# Reading a nanobody interface on a MaoC-like protein

The target is a MaoC-like domain-containing protein from Actinomycetes, possibly one domain of a longer chain. Its binding site is made of loops and short helical stretches beside a strand.

Target sequence: MTGDTSSRSISQEQINAFGLASGGTGLIHTDPEYARRTKFGAPLVQGLYLFALVERQLAERDPKWAERGVLEATFVGPVKAGEEFHVEITDDADDADQTGRVLVRASTPEGEAIAGSAWLRSR

Starting nanobody: QVQLQESGGGSVQAGGSLRLSCVASGSTSSIDVDDWYRQAPGKQRELVAGIDSDGKIVYGDFVKGRFTISRDNAKNTVYLQMDSLKPEDTAVYYCAALDDRNFSDDSLYWGHGTQVTVSS

This is the structural model for those sequences.
């Protein structure tokens, strides 16, 4: 059974490493003293990092994902270093085209972080 | 998008004063943190002064009361008043602003920098 849910936290060390690899090294992600002065109060996980985690979960769920997957999602709230990041993937009851469409929702204890859908493109 | 433009840099003798301005334009309604940084040749960039989301002000230790940051929200402008300038204050000064609506990408915007040169 592939899990339709996941939960993890992303450490400052992981955020910094992703920044070095991806170029996402802005102070809001990598400088805790700077981040403390913002409305968020803590460093934020890069949006691309969060997308990569969602993409990986979709790929683990469906072996066709890497070739044919489409993810359409909006970042609707921040994810802070060390916060629990919960991802839920559910089948879309309105998938009239039988594309395998799923709804993607991610959250932290403070609120929703990602809202979107994913599907397999037609041949 | 936020665009930042510094002005007010130049050359002064030690003991003199300069006032730097940073004008923000574009989608400025969500700017949270406004900072001044400086970088001298061969040195790391360092915080000079900042105003956080609650209006609290911080200064770098080297400032020692010589500089004053202020913000005019009606003009989208942040000022740095620099008094009692020393040769070691010679650097390029950059303003930076955080746009808190764009939290998924790098939300920090930088100006192009303005040169301050203090001669003895």
């Amino acid at each position: 059974m592939t899990g339709d849910t996941s939960s993890r936290s992303i450490s400052q060390e992981q955020i910094n490493a992703f920044g070095l690899a991806s170029g996402g090294t802005g102070l809001i992600h990598t400088d805790p003293e700077y981040a403390r002065r913002t409305k968020f109060g803590a460093p934020l996980v890069q949006g691309l990092y969060l997308f990569a985690l969602v993409e990986r979960q979709l790929a683990e769920r469906d072996p066709k994902w890497a070739e044919r997957g489409v993810l359409e999602a909006t970042f609707v709230g921040p994810v802070k270093a060390g916060e629990e990041f919960h991802v839920e993937i559910t089948d879309d009851a309105d998938d009239a085209d039988q594309t395998g469409r799923v709804l993607v929702r991610a959250s932290t204890p403070e609120g929703e972080a990602i809202a979107g859908s994913a599907w397999l493109r037609s041949r | 998008q936020v665009q930042l433009q510094e002005s007010g840099g130049g050359s002064v003798q030690a003991g003199g004063s300069l006032r730097l301005s940073c004008v923000a334009s574009g989608s400025t309604s969500s700017i949270d943190v406004d900072d001044w940084y400086r970088q001298a040749p061969g040195k790391q960039r360092e915080l000079v002064a900042g105003i956080d989301s609650d209006g609290k002000i911080v200064y770098g230790d080297f400032v020692k009361g010589r500089f004053t940051i202020s913000r005019d929200n009606a003009k989208n402008t942040v000022y740095l008043q620099m008094d009692s300038l020393k040769p070691e204050d010679t650097a390029v000064y950059y303003c930076a602003a955080l746009d808190d609506r764009n939290f998924s990408d790098d939300s920090l915007y930088w100006g192009h920098g303005t040169q301050v040169t203090v001669s003895s």

Everything said here about structures and binding comes from computed predictions, not measurements. Numbering runs sequentially along each chain, not by an antibody scheme.

At the start, the binder's CDR1 and CDR2 meet target R37, T38 and K39. Its CDR3 reaches from target L27 and Y34 across to F40 and F75 through P78. Each candidate makes swaps in the best design so far.

## 1. D106N and L108F

In CDR3, D106 grazes target G26 and H29, while L108 rests on target L27 and Y34. What happens when D106N removes a charge and L108F adds a ring?

Predicted affinity is far lower, and no reliable pose emerges. The ring may crowd the site, or the charge may matter.

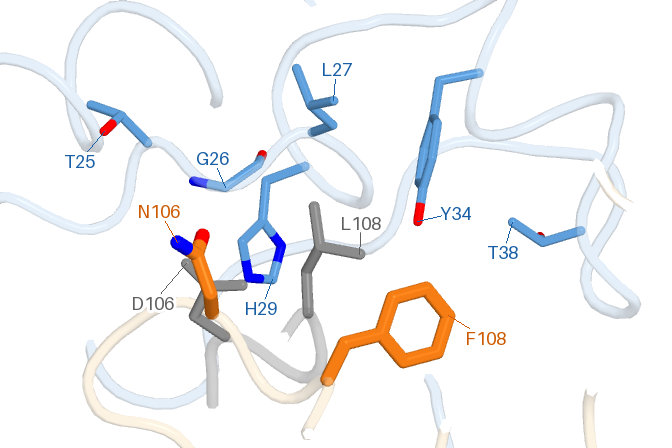
D106N and L108F near target G26, L27, H29 and Y34, with old side chains gray, new ones orange and target residues blue. Throughout, dashed lines are the polar contacts of just the one model drawn; the description keeps to bonds found in a majority of the models.

## 2. V58I and D100S

Binder V58, in CDR2, leans on target R37. In CDR3, D100 touches target F40 and forms a salt bridge with K39. How do V58I and D100S fare?

The candidate comes out behind in the prediction. I58 still meets R37, but S100 keeps only F40. The pose shifts, and binder D32 takes over the salt bridge while losing its hydrogen bond to K39's backbone. Removing D100's charge plausibly drives this rearrangement.

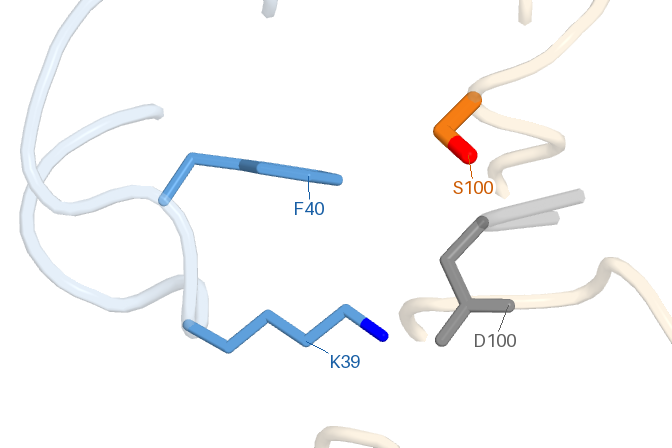
D100S beside target K39 and F40.

## 3. D32Q and S53K

D32, in CDR1, lies against target T38 and K39 and hydrogen-bonds to the latter's backbone. S53, in CDR2, has no lasting contact. What do D32Q and S53K do?

Predicted affinity falls sharply, with no dependable pose. Both swaps make the binder more positive, which probably suits a surface bearing R37 and K39 poorly.

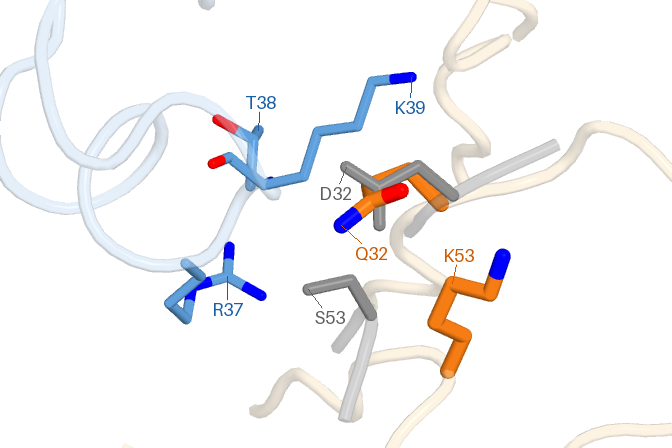
D32Q and S53K with target R37, T38 and K39.

## 4. D35Y and S104T

D35, in CDR1, forms a salt bridge with target R37. S104, in CDR3, touches target F75 and makes a backbone hydrogen bond with G47. What follows from D35Y and S104T?

This pair lands far behind in the prediction and cannot be placed confidently. Tyrosine cannot balance arginine's charge, a likely cost, though threonine may also contribute.

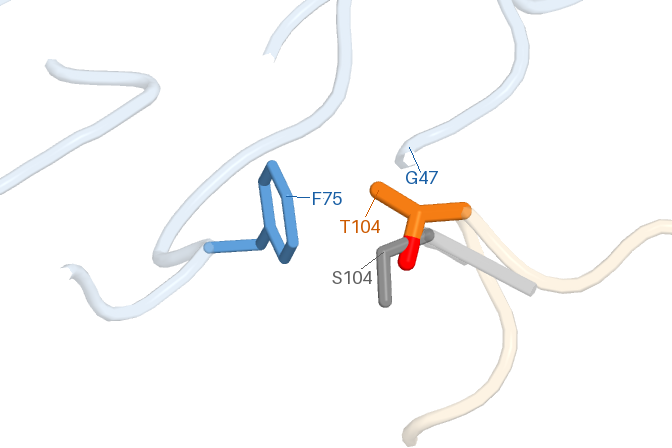
S104T beside target G47 and F75.

## 5. S104L and D106H

Binder S104 sits by target G47 and F75, and D106 brushes G26 and H29. How does the prediction respond to the larger side chains of S104L and D106H?

Affinity comes out much lower, and the pose is uncertain. As in candidate 1, the aspartate at 106 is gone, which may matter, but neither test isolates it.

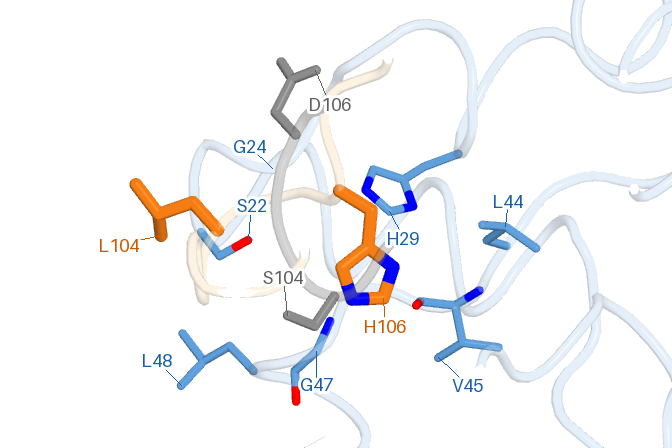
S104L and D106H among target G24, H29, L44 and G47.

## 6. G50W and D52N

G50 and D52, both in CDR2, only skim target R37. What comes of G50W and D52N?

The candidate trails far behind in the prediction, without a trustworthy pose. Tryptophan may not fit where glycine stood, and asparagine removes a negative charge near the arginine.

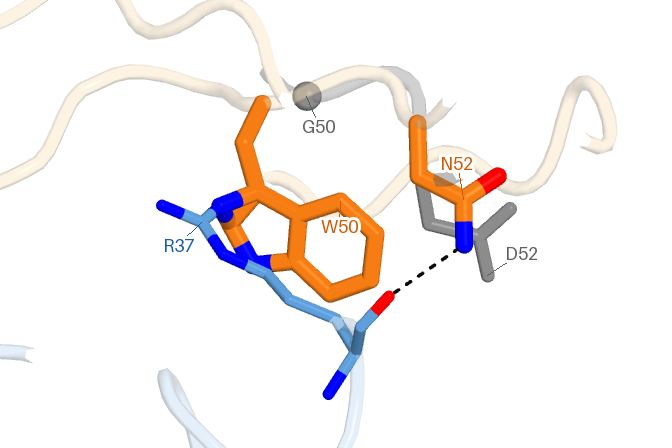
G50W and D52N near target R37.

## 7. D34T and D105E

The binder's D34, in CDR1, makes no steady target contact, and D105, in CDR3, just reaches target H29. Do D34T and D105E make a difference?

Predicted affinity is higher, and this becomes the best design so far. T34 still has no steady contact and E105 still only grazes H29, but binder L98 gains a contact with target I28. The swapped residues' own contacts do not explain the gain; an indirect effect on loop shape is possible.

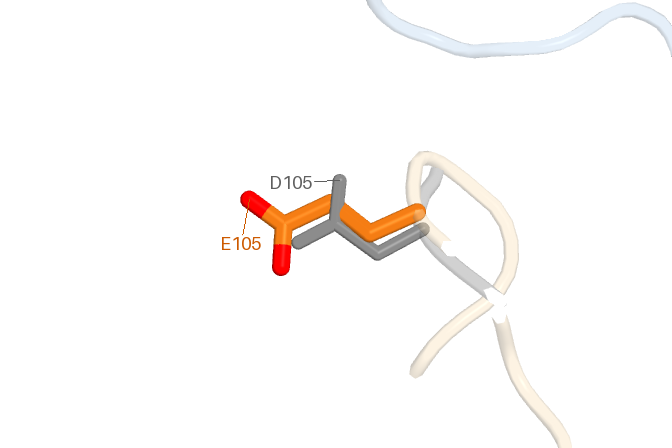
D105E, with no target residue close enough to be drawn.

## 8. L98R and S104F

With T34 and E105 carried forward, L98 in CDR3 lies against target I28 and T38, and S104 meets G47 and F75. Where do L98R and S104F lead?

They lead to lower predicted affinity. R98 keeps both contacts and adds target Y34, F104 keeps serine's contacts, and binder D100 leaves target F40. A charge beside nonpolar I28 may cost more than the extra contact returns.

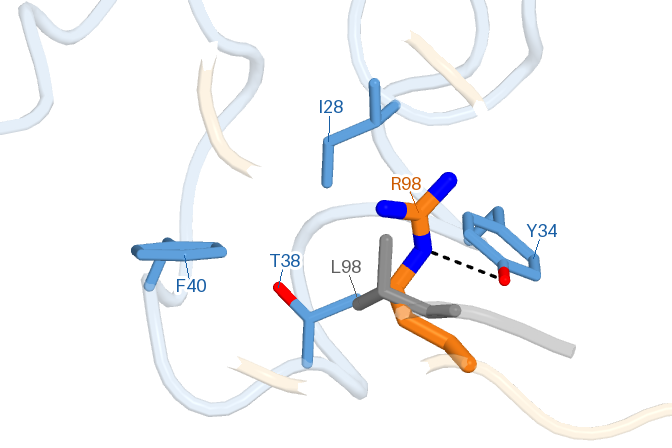
L98R among target I28, Y34, T38 and F40.

## 9. D32Y and S104G

Binder D32 holds target T38 and K39, while S104 adjoins G47 and F75. What if D32Y enlarges one side chain and S104G removes the other?

The result is far behind in the prediction, with no convincing pose. As with glutamine earlier, position 32 loses a short acid near K39. Glycine could also loosen CDR3.

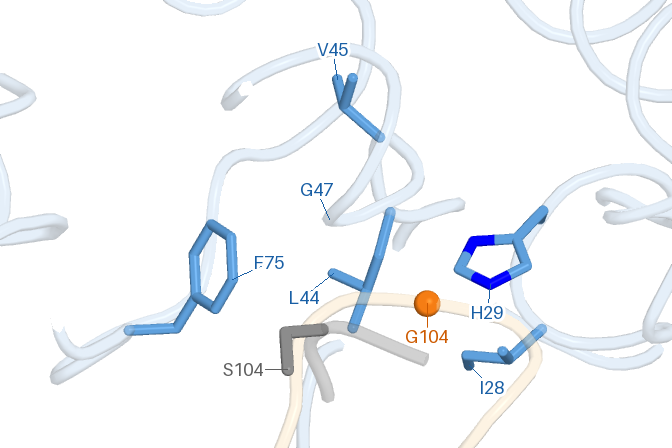
S104G, laid onto the earlier design's pose, near target H29, G47 and F75.

## 10. L98D and F103Y

L98 touches target I28 and T38. F103, also in CDR3, nestles against target F40, F75, V76, G77 and P78. How do the more polar L98D and F103Y compare?

Predicted affinity drops. Y103 keeps the ring's contacts, while D98 gives up I28 and T38 for a hydrogen bond and contact with target Y34. Binder D100 again leaves F40. The new bond may not repay the lost nonpolar packing.

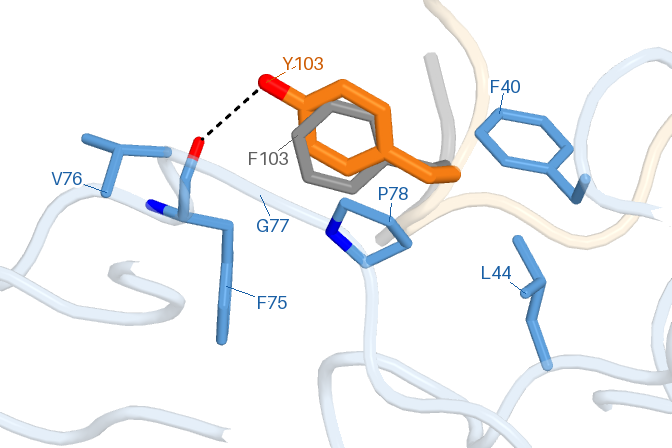
F103Y against target F40, F75, V76, G77 and P78.

## 11. D35G and D52S

Binder D35 pairs with target R37, and D52 lies at the edge of that arginine's reach. What is the effect of D35G and D52S?

Predicted affinity is much lower, and no pose is reliable. Both acids near R37 are gone, echoing candidates 4 and 6 and suggesting that the arginine needs a negative partner.

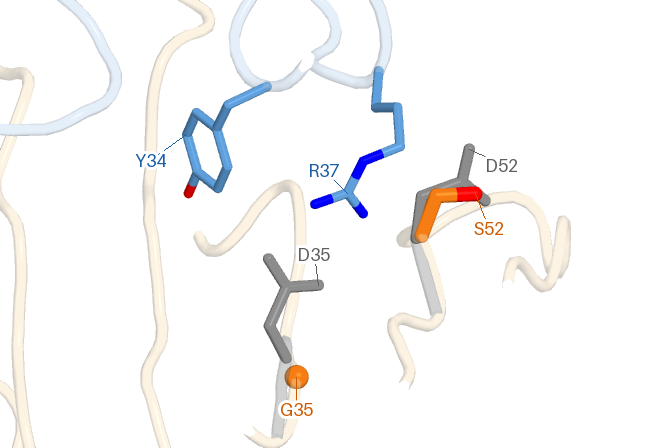
D35G and D52S, laid onto the earlier design's pose, near target Y34 and R37.

## 12. V33I and G50V

V33, in CDR1, presses on target R37 and T38, and G50 scarcely touches R37. What happens when V33I and G50V each add a little bulk?

The candidate falls far behind in the prediction and lacks a confident pose. Both replacements of G50 have now accompanied steep losses, so space there may be tight. Isoleucine's part cannot be judged from this pair.

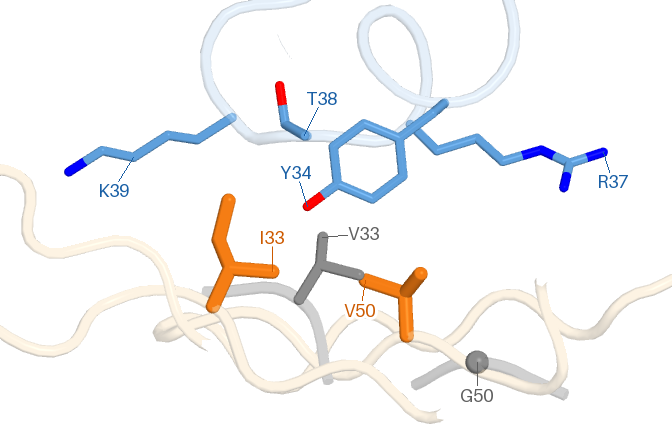
V33I and G50V with target Y34, R37, T38 and K39.

## 13. L98D and S107V

Binder L98 contacts target I28 and T38, and S107, in CDR3, lightly touches I28. How does L98D fare alongside S107V?

Predicted affinity is lower. D98 again trades leucine's contacts for a hydrogen bond to target Y34, V107 has no steady contact, and binder D100 loses F40. A similar result with a different partner swap strengthens the suspicion that aspartate suits position 98 poorly.

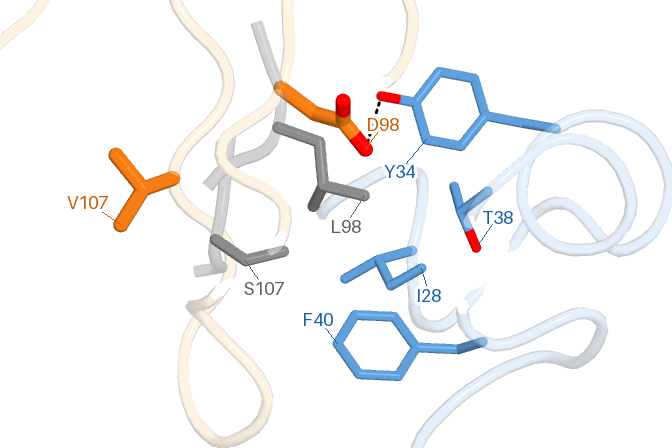
L98D and S107V near target I28, Y34, T38 and F40.

## 14. V33D and D35A

Binder V33 lies on target R37 and T38, and D35 forms the salt bridge to R37. What if V33D and D35A move the acid two positions along?

The prediction puts this candidate far behind, with no settled pose. An acid at 33 apparently cannot stand in for D35, and it also replaces a nonpolar contact.

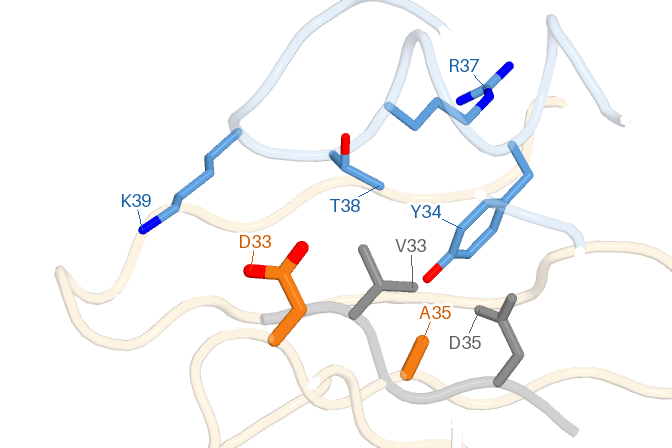
V33D and D35A with target Y34, R37, T38 and K39.

## 15. L98V and S107F

Binder L98 spans target I28 and T38, while S107 brushes I28. What do the smaller L98V and the larger S107F bring?

Predicted affinity is far lower, and the binder cannot be placed with confidence. Valine may be too short to span the gap, or phenylalanine too large beside I28.

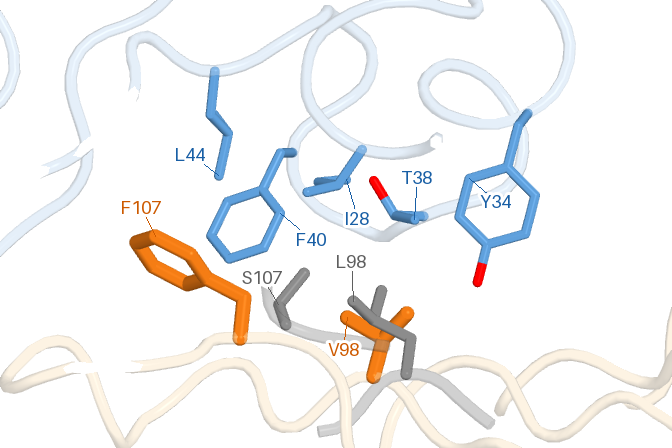
L98V and S107F among target I28, Y34, T38 and F40.

## 16. V33I and L108P

Binder V33 touches target R37 and T38, and L108 now rests only on target L27. How do V33I and L108P turn out?

The candidate comes out ahead in the prediction, and both swaps are kept. I33 retains valine's contacts, and P108 touches target L27 and Y34. Binder S107 now lies against I28 and forms backbone hydrogen bonds with L27 and I28. Proline may hold the loop in a shape suited to that pairing, though neither swap is tested alone. Since I33 is tolerated here, G50V becomes the likelier cause of candidate 12's loss.

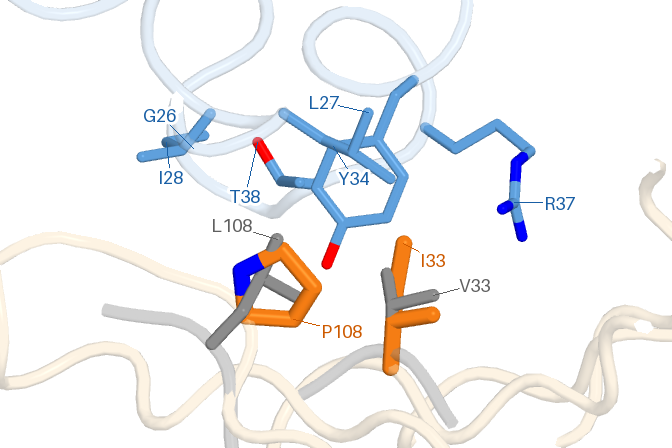
V33I and L108P with target L27, I28, Y34, R37 and T38.

## What this target wants

Candidate 16 is the best design overall, carrying V33I, D34T, D105E and L108P. Its predicted affinity is far higher than the starting nanobody's, with moderate confidence in the interface.

Final sequence: QVQLQESGGGSVQAGGSLRLSCVASGSTSSIDITDWYRQAPGKQRELVAGIDSDGKIVYGDFVKGRFTISRDNAKNTVYLQMDSLKPEDTAVYYCAALDDRNFSEDSPYWGHGTQVTVSS

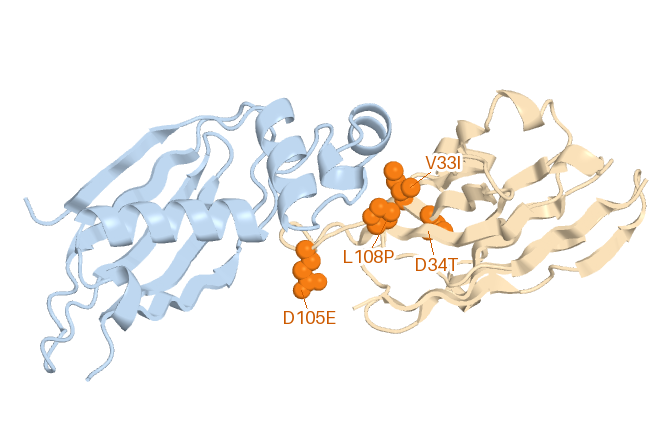
The final complex, with the target pale blue, the binder pale orange and side chains that differ from the start as orange spheres.

The predictions favor acids facing the target's basic residues: binder D35 for R37, and D32 and D100 for K39. Between them, a branched nonpolar residue at 33 covers target R37 and T38, and V58 also leans on R37.

They also favor nonpolar packing from CDR3. Binder L98 reaches target I28, T38 and F40, while F103 lies against F40 and F75 through P78, with S104 beside F75. P108 covers target L27 and Y34, joined at L27 by the binder's framework residues Y37 and W110. Binder D106 and S107 hydrogen-bond to the target backbone from G26 to I28.

The predictions argue against removing the acids at binder positions 32, 35, 52, 100 or 106, enlarging G50, placing a charge at 98, or replacing the serines at 104 and 107. Because every swap is tested with a partner, these are patterns across candidates rather than isolated effects.